# Mutating a minibinder against a tetratricopeptide repeat protein

The starting design is a 64-residue minibinder that rests its second helix, the preceding loop and part of its first helix against a largely helical surface. That surface belongs to the target, a tetratricopeptide repeat protein from Gammaproteobacteria, possibly a single domain of it.

Target sequence: MSISTRTMLRLSLVGLLFLGACASSDGARKGAGSAQTMTRENAIRDVRVDTDEQEVAQLWDAAERARRENNDSVALRILYEALEIDPQSPILWSRSAEIQLDNEQPAQAENFAMRSNSFAKDNRALLHRNWMIIEHARNQRGDLLGVRSAHKKVQEYQAR

Starting binder sequence: MDSERLEEMADYLERIEAANGGDDPKNPPDPGPMRVELRDRFPDASTEEIQAGVELMLRRRAAR

Here is the predicted structure of the unmutated complex.
């Protein structure tokens, strides 16, 4: 059997490192690159934030494993646990929306994607993805006017 | 446990339900996202208060 199959499988695993690297580099740069005045309260607060970020990252990995096993209900429960730690995370809301869309729950998918948008600030890539989810959810529900308005938002956030 | 605070939590969850299209049989209520919303709005609330707030909202909804 060809070694190329194992090489292709290892290349697929590189994509998982992308997600971990983003979370790790943010935490590492925050801890290493901070120029702010450190007080005891700031140091204690920074430790709690790093611990919460580590726990959320572990829950994210567990939810992704559950999705790969086609256990979307378990994945959603794990993501809700992560959201109870970080309820304003636009990435967690958006991933929950994506799962609900795949599970043919378009009303919930739209609600979660809109919630993600409320925290996304100027993250244009995330806003673009969320509006695509909303557009697809409205299409599944037969909301034709809503589809047109969502499509305008998709075009607004689309990279040139 | 402060009954006025629980009423405020339930009121808040009902406003979210209304914003999300209201009472829809195809979109049954889910306590998970409700707890998350209360965590965001009432960051100092205990887990017991949050659970009681969700239960109050669901009781109101069932009585409608």
């Amino acid at each position: 059997m060809s070694i190329s199959t194992r090489t292709m499988l290892r290349l697929s695993l590189v994509g998982l490192l992308f997600l971990g690297a983003c979370a790790s580099s943010d935490g590492a740069r925050k801890g290493a690159g901070s120029a702010q005045t450190m007080t005891r309260e700031n140091a204690i607060r920074d430790v709690r934030v790093d611990t919460d970020e580590q726990e959320v990252a572990q829950l994210w990995d567990a939810a992704e494993r559950a999705r790969r096993e086609n256990n979307d209900s378990v994945a959603l429960r794990i993501l809700y646990e992560a959201l109870e730690i970080d309820p304003q995370s636009p990435i967690l809301w958006s991933r929950s929306a994506e799962i609900q869309l795949d599970n043919e729950q378009p009303a919930q998918a739209e609600n979660f994607a809109m919630r993600s948008n409320s925290f996304a600030k100027d993250n244009r890539a995330l806003l673009h993805r969320n509006w695509m989810i909303i557009e697809h959810a409205r299409n599944q529900r037969g909301d034709l006017l809503g589809v047109r308005s969502a499509h305008k938002k998709v075009q607004e956030y689309q990279a040139r | 446990m402060d009954s006025e605070r629980l009423e405020e939590m339930a009121d808040y969850l009902e406003r979210i339900e209304a914003a999300n299209g209201g009472d829809d049989p195809k979109n049954p209520p889910d306590p998970g996202p409700m707890r998350v919303e209360l965590r965001d709005r009432f960051p100092d609330a205990s887990t017991e208060e949050i659970q009681a707030g969700v239960e109050l909202m669901l009781r109101r909804r069932a009585a409608r």

In the binder's second helix, Pro33 lies against target Tyr80 and Phe112, and Val36 against target Leu83, Pro87 and Trp93. Salt bridges flank this hydrophobic patch: binder Arg35 and Arg39 pair with target Glu84, and binder Glu37 and Asp40 with target Arg115. Farther along, binder Asn20 meets target Asn111, and binder Asn27 hydrogen-bonds to target Gln108.

Every structure here is computed, and every verdict on binding is a prediction from scoring a modeled interface, not a measurement. Mutations are always in the binder, and each mutant is compared with the reference, the best design up to that point.

## Gly32Glu and Val36Met

What happens when the second helix takes two longer side chains, Gly32Glu and Val36Met?

Result: The mutant ranks far lower. In the reference, Gly32 only grazes target Tyr80, while Val36 sits in the hydrophobic patch. The mutant cannot be placed reliably, so its contacts are unknown. Crowding or repulsion from target Glu84 is plausible, but neither mutation can be singled out.

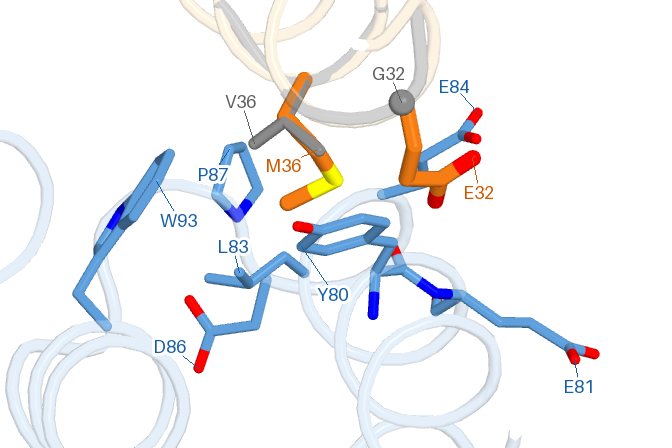
Gly32Glu and Val36Met are overlaid on the reference pose, with old side chains gray, new ones orange and target residues, including Tyr80, Glu84 and Trp93, blue. Each close-up shows one of several predicted models, with close polar atoms joined by dashes; the text goes by what most predictions agree on, which may be fewer bonds.

## Asn20Gln and Asn27Arg

How does the binder fare with Asn20Gln in the first helix and Asn27Arg in the loop?

Result: The pair is predicted to weaken binding greatly. Asn20 originally rests on target Asn111, and Asn27 on target Ala107 and Gln108. Longer side chains may overshoot these partners, though there is no dependable model of the complex to confirm it.

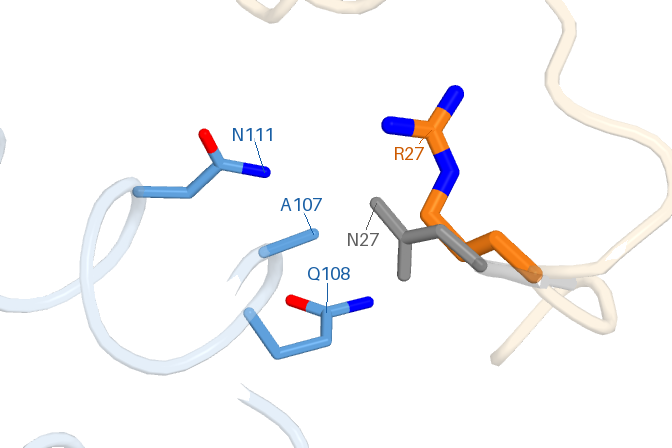
Asn27Arg is overlaid on the reference pose beside target Ala107, Gln108 and Asn111.

## Glu37Asp and Asp40Glu

What follows when Glu37Asp and Asp40Glu swap two acids in the second helix?

Result: The predicted effect is strongly negative. Both original acids pair with target Arg115; Glu37 also lies against target Trp93, and Asp40 hydrogen-bonds to target Gln88. The mutant finds no convincing placement despite its unchanged charge, which suggests that side-chain reach matters.

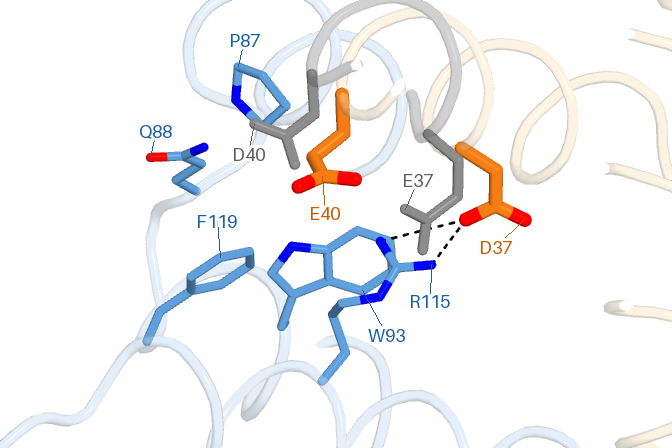
Glu37Asp and Asp40Glu appear with target Gln88, Trp93 and Arg115.

## Val36Ile

What does one extra carbon, through Val36Ile, do in the second helix?

Result: It is predicted to strengthen binding. Isoleucine keeps valine's contacts with target Leu83, Pro87 and Trp93 and also reaches Tyr80, probably filling the hydrophobic patch more fully. This mutant becomes the reference.

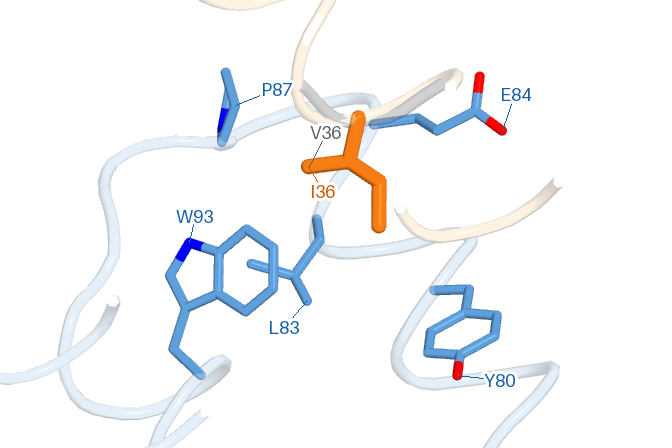
Val36Ile is shown among target Tyr80, Leu83, Pro87 and Trp93.

## Gly32Met

How does the second helix respond to Gly32Met alone?

Result: The mutant is far inferior by the score. Glycine just brushes target Tyr80, and with methionine the binder has no trustworthy pose. Since methionine is uncharged, lack of room is a likely cause, and one that would also fit the earlier glutamate.

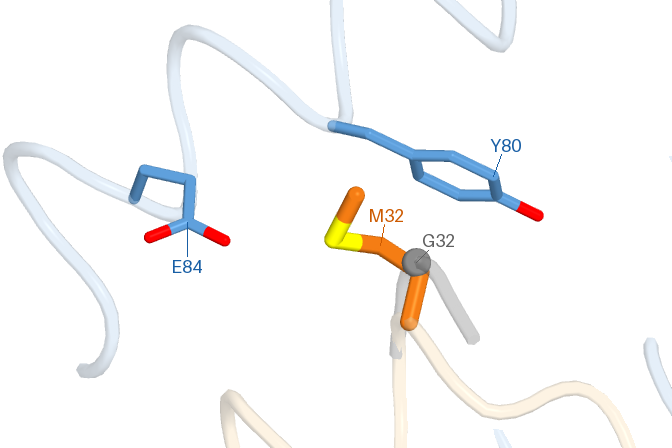
Gly32Met is shown next to target Tyr80 and Glu84.

## Pro33Ala and Ile36Val

What comes of trimming the second helix with Pro33Ala and Ile36Val?

Result: Together they are predicted to diminish binding sharply. Ala33 still meets target Phe112, but both positions lose target Tyr80, and binder Arg39 loses its salt bridge to target Glu84. Thinner packing around the tyrosine is a reasonable explanation, and the reference stays.

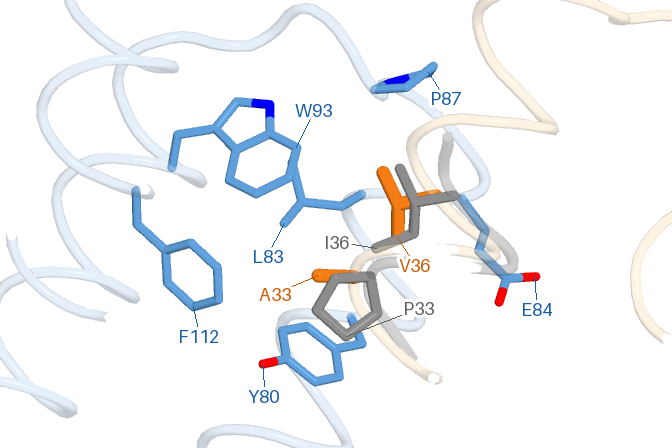
Pro33Ala and Ile36Val appear with target Tyr80, Leu83, Trp93 and Phe112.

## Ala19Ile and Pro33Leu

What is the effect of Ala19Ile in the first helix together with Pro33Leu in the second?

Result: The predicted effect is positive. Leu33 retains proline's contacts with target Tyr80 and Phe112 and adds Trp93, an aromatic cluster that should suit a hydrophobic side chain. Ile19 lightly touches target Ala107 and Asn111, where alanine has no steady partner.

The binder also shifts. Its Asn20 now lies against target Gln108 and hydrogen-bonds to Asn111 instead of packing on it, and its Asp24 hydrogen-bonds to target Gln105. Binder Asn27 leaves target Ala107, and binder Asp30 gives up its hydrogen bond to target Tyr80. Both mutations join Ile36 in the reference, although this comparison cannot divide the credit.

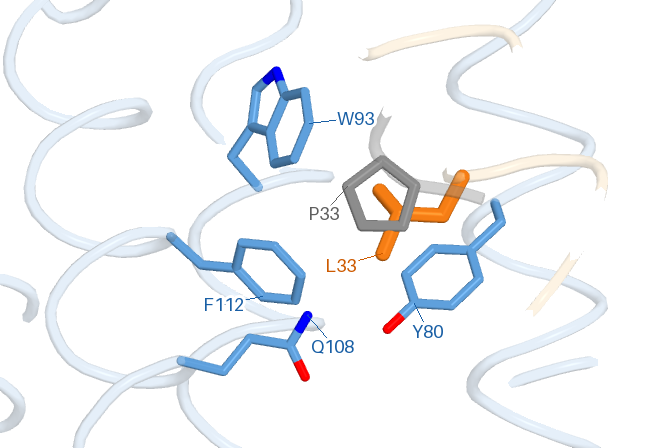
Pro33Leu is shown with target Tyr80, Trp93, Gln108 and Phe112.

## Asn20Val and Asp24His

How do Asn20Val in the first helix and Asp24His in the loop affect the design?

Result: It ranks much lower. The binder adopts a different pose, with Val20 against target Asn111 and Arg115 and His24 hydrogen-bonded to target Glu110. These contacts apparently do not make up for the original hydrogen bonds to target Asn111 and Gln105.

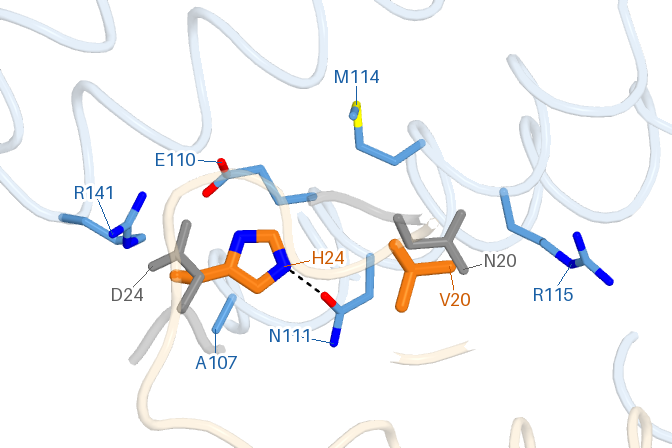
Asn20Val and Asp24His appear near target Glu110, Asn111 and Arg115, with the old binder overlaid on the new pose.

## Asn27Val and Leu33Glu

What if Asn27Val makes a loop position nonpolar while Leu33Glu adds a charge to the second helix?

Result: This is predicted to weaken binding severely, and no reliable pose emerges. Valine cannot reproduce the side-chain hydrogen bonds that Asn27 now makes to target Gln100 and Gln108. Glutamate would bring a charge into leucine's aromatic surroundings. Either could account for the drop.

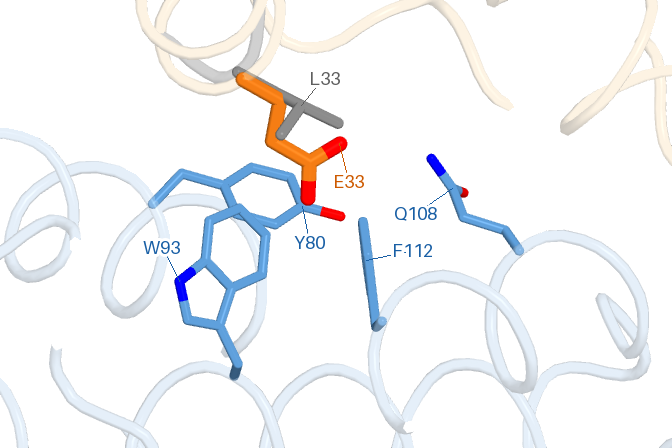
Leu33Glu is overlaid on the reference pose among target Tyr80, Trp93 and Phe112.

## Asn20Leu and Lys26Asn

Where does a mutant with Asn20Leu in the first helix and Lys26Asn in the loop rank?

Result: It ranks far lower than the reference. Leu20 makes a backbone hydrogen bond to target Gln108 but lacks asparagine's bond to Asn111, and Asn26 loses lysine's salt bridge to target Glu104. As the pose shifts, binder Ile19 settles on target Asn111, while the loop loses its hold on target Gln100 and Gln105. The polar losses seem to outweigh the new packing.

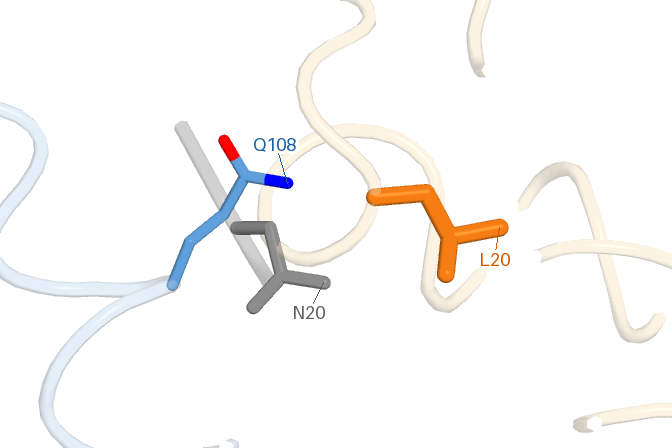
Asn20Leu appears beside target Gln108, with the old binder overlaid on the new pose.

## Leu33Ile

What does moving a side-chain branch with Leu33Ile do in the second helix?

Result: The predicted effect is large and negative. Isoleucine touches the same target Tyr80, Trp93 and Phe112, so its own contacts do not explain the outcome. However, the binder slips back toward its earlier contacts: Asp30 regains its hydrogen bond to target Tyr80, while Asn20 and Asp24 lose theirs to target Asn111 and Gln105. Leucine's shape may position the binder so that those distant bonds can form.

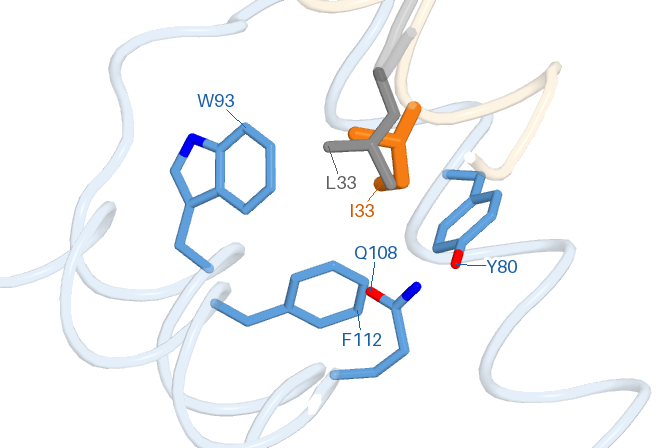
Leu33Ile is shown against target Tyr80, Trp93 and Phe112.

## Ile19Tyr and Asn27Thr

How does Ile19Tyr in the first helix combine with Asn27Thr in the loop?

Result: The combination is markedly inferior by the score. Tyr19, like isoleucine, only skims target Ala107 and Asn111. Thr27 keeps none of asparagine's contacts with target Gln100, Gln105 and Gln108, and binder Asp24 loses its hydrogen bond too. The contacts point to the loop, though the threonine is not tested alone.

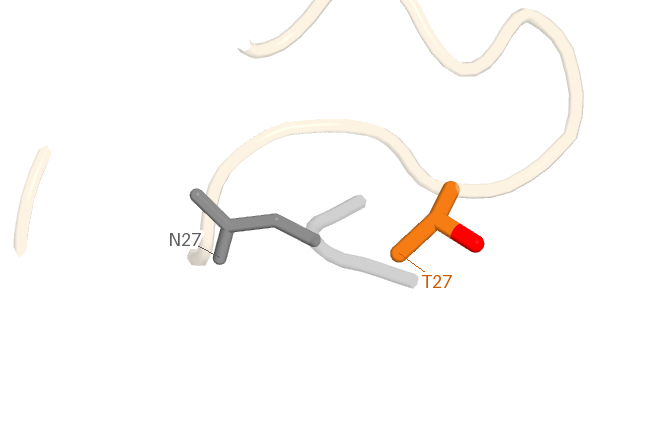
Asn27Thr is shown with the old binder overlaid on the new pose and no target residue near enough to draw.

## Gly32Ala and Ile36Val

What happens when the second helix gains a carbon through Gly32Ala and sheds one through Ile36Val?

Result: The pair is predicted to boost binding. Glycine in the reference only grazes target Glu84, whereas Ala32 nestles against both Tyr80 and Glu84. Val36 keeps the partners isoleucine has in this pose, target Leu83, Glu84 and Trp93, and binder Ile19 gains a backbone hydrogen bond to target Asn111. A methyl group at position 32 plausibly fills a space too tight for larger groups, but its contribution is not isolated. Both mutations are carried forward.

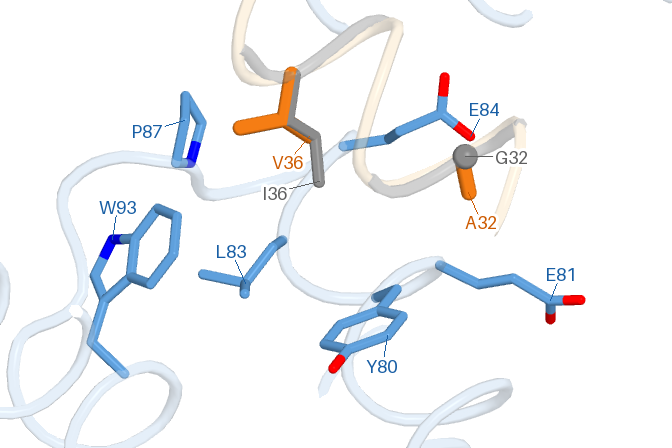
Gly32Ala and Ile36Val appear with target Tyr80, Leu83, Glu84 and Trp93, with the old binder overlaid on the new pose.

## Ala32Tyr and Glu37Asp

How does the second helix fare with Ala32Tyr and Glu37Asp?

Result: The mutant ranks much lower and cannot be positioned with confidence. A tyrosine ring probably does not fit where alanine meets target Tyr80 and Glu84. The shorter acid, at the position that pairs with target Arg115, may also contribute.

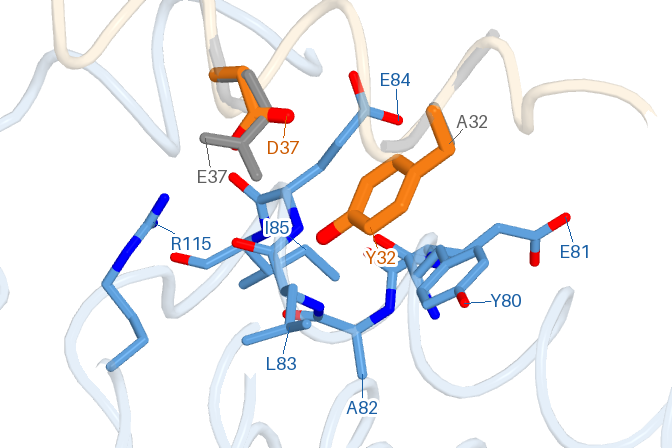
Ala32Tyr and Glu37Asp are overlaid on the reference pose near target Tyr80, Glu84 and Arg115.

## Asn27Met and Thr47Glu

What follows from Asn27Met in the loop and Thr47Glu in the third helix?

Result: They are predicted to diminish binding greatly, and the pose is uncertain. Thr47 has no lasting target contact, whereas Asn27 hydrogen-bonds to target Gln100 and Gln108. Loss of that amide is the likelier cause, though an effect of the added charge cannot be excluded.

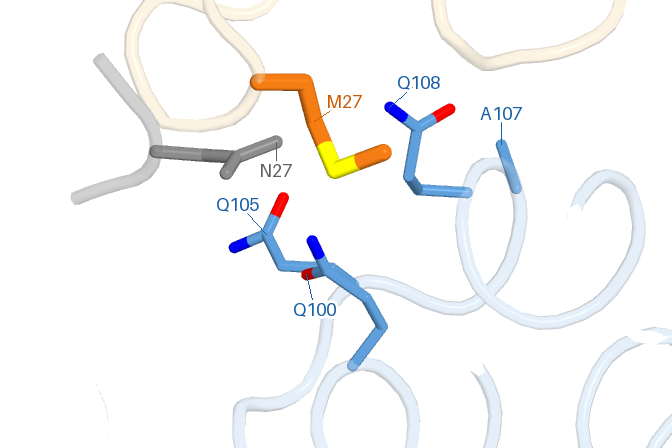
Asn27Met is shown with target Gln100, Gln105, Ala107 and Gln108.

## Glu37Asp

What does Glu37Asp do by itself in the second helix?

Result: The mutant is far inferior by the score. The salt bridge to target Arg115 survives, but binder Ala32 loses its packing on target Glu84, and binder Ile19 its backbone hydrogen bond to target Asn111. Holding the bridge with a shorter side chain may strain the fit elsewhere.

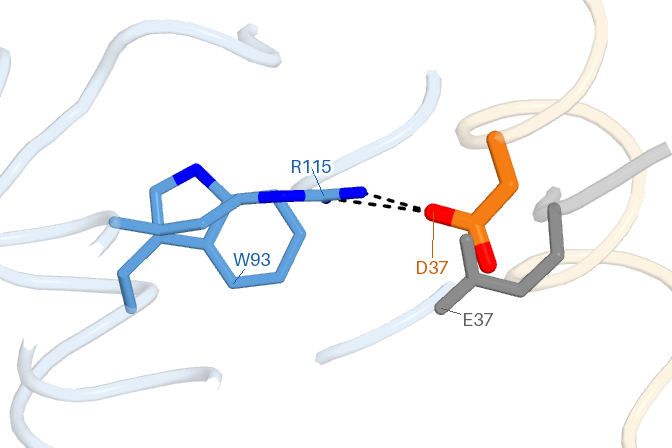
Glu37Asp is shown beside target Trp93 and Arg115.

## Asp24Asn

How does the loop respond when Asp24Asn removes a charge?

Result: The predicted effect is about neutral, and the reference keeps Asp24. Both side chains hydrogen-bond to target Gln105, suggesting that the bond matters more here than the charge.

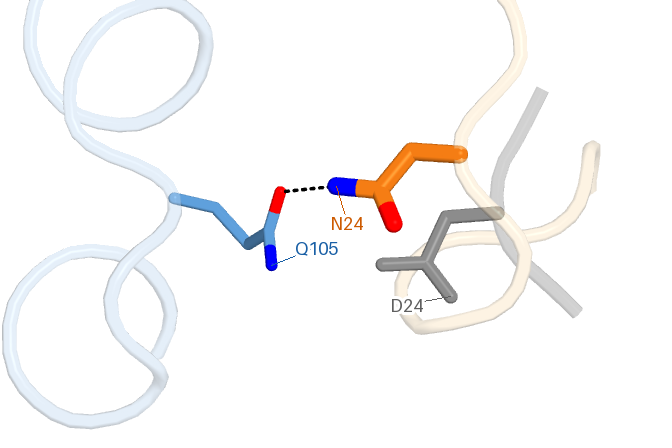
Asp24Asn is shown next to target Gln105.

## Asp24His and Asn27Lys

What comes of placing both Asp24His and Asn27Lys in the loop?

Result: The pair is predicted to weaken binding substantially. The original residues hydrogen-bond to target Gln100, Gln105 and Gln108, while the mutant has no dependable placement. Its larger side chains can form hydrogen bonds, but perhaps not with the geometry these glutamines require.

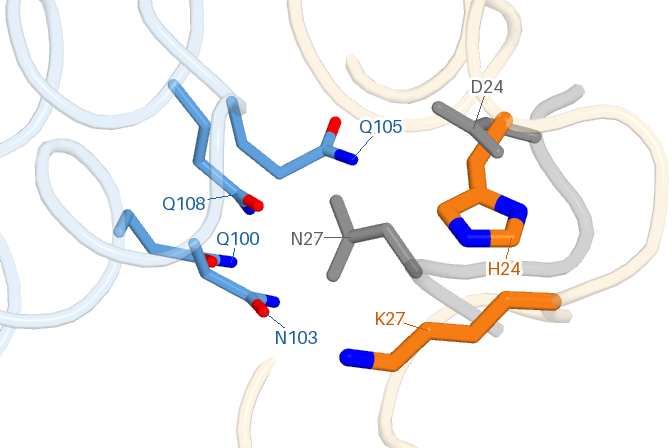
Asp24His and Asn27Lys are overlaid on the reference pose near target Gln100, Asn103, Gln105 and Gln108.

## The final design

The best design overall is the mutant made with Gly32Ala and Ile36Val. It differs from the start by Ala19Ile, Gly32Ala and Pro33Leu, since position 36 is valine again. It ranks far higher than the start, and its interface is predicted with confidence.

Final binder sequence: MDSERLEEMADYLERIEAINGGDDPKNPPDPALMRVELRDRFPDASTEEIQAGVELMLRRRAAR

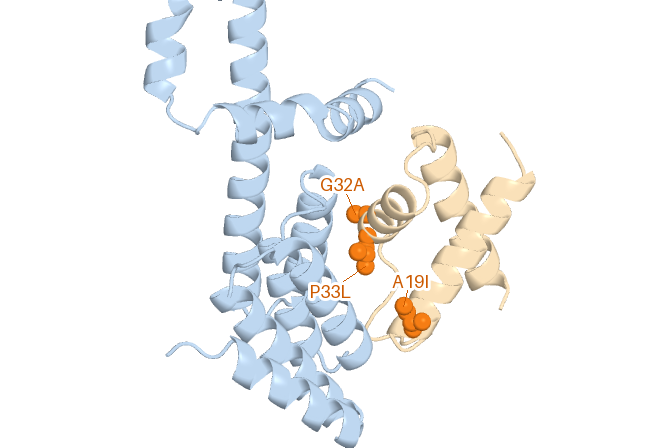
The final complex shows the target in pale blue and the binder in pale orange, with side chains that differ from the start as orange spheres.

## What this target wants from a binder

The predictions favor a closely fitted hydrophobic center against target Tyr80, Leu83, Trp93 and Phe112. On the binder, that means a small alanine at 32, leucine at 33, and valine or isoleucine at 36. Beside this center, the best model pairs binder Arg35 with target Glu84 and binder Glu37 with target Arg115.

They also favor short polar side chains facing the target's amides: binder Asn20 for target Asn111, aspartate or asparagine at binder position 24 for target Gln105, and binder Asn27 for target Gln100 and Gln108. Binder Ile19 adds a backbone hydrogen bond, but the value of its side chain is unresolved.

The predictions argue against bulk at binder position 32 and against replacing Asn20 or Asn27, although those asparagines are only ever changed alongside another residue. Even conservative swaps call for caution: Leu33Ile and Glu37Asp each keep their local partners yet rank far lower, with contacts lost elsewhere along the interface.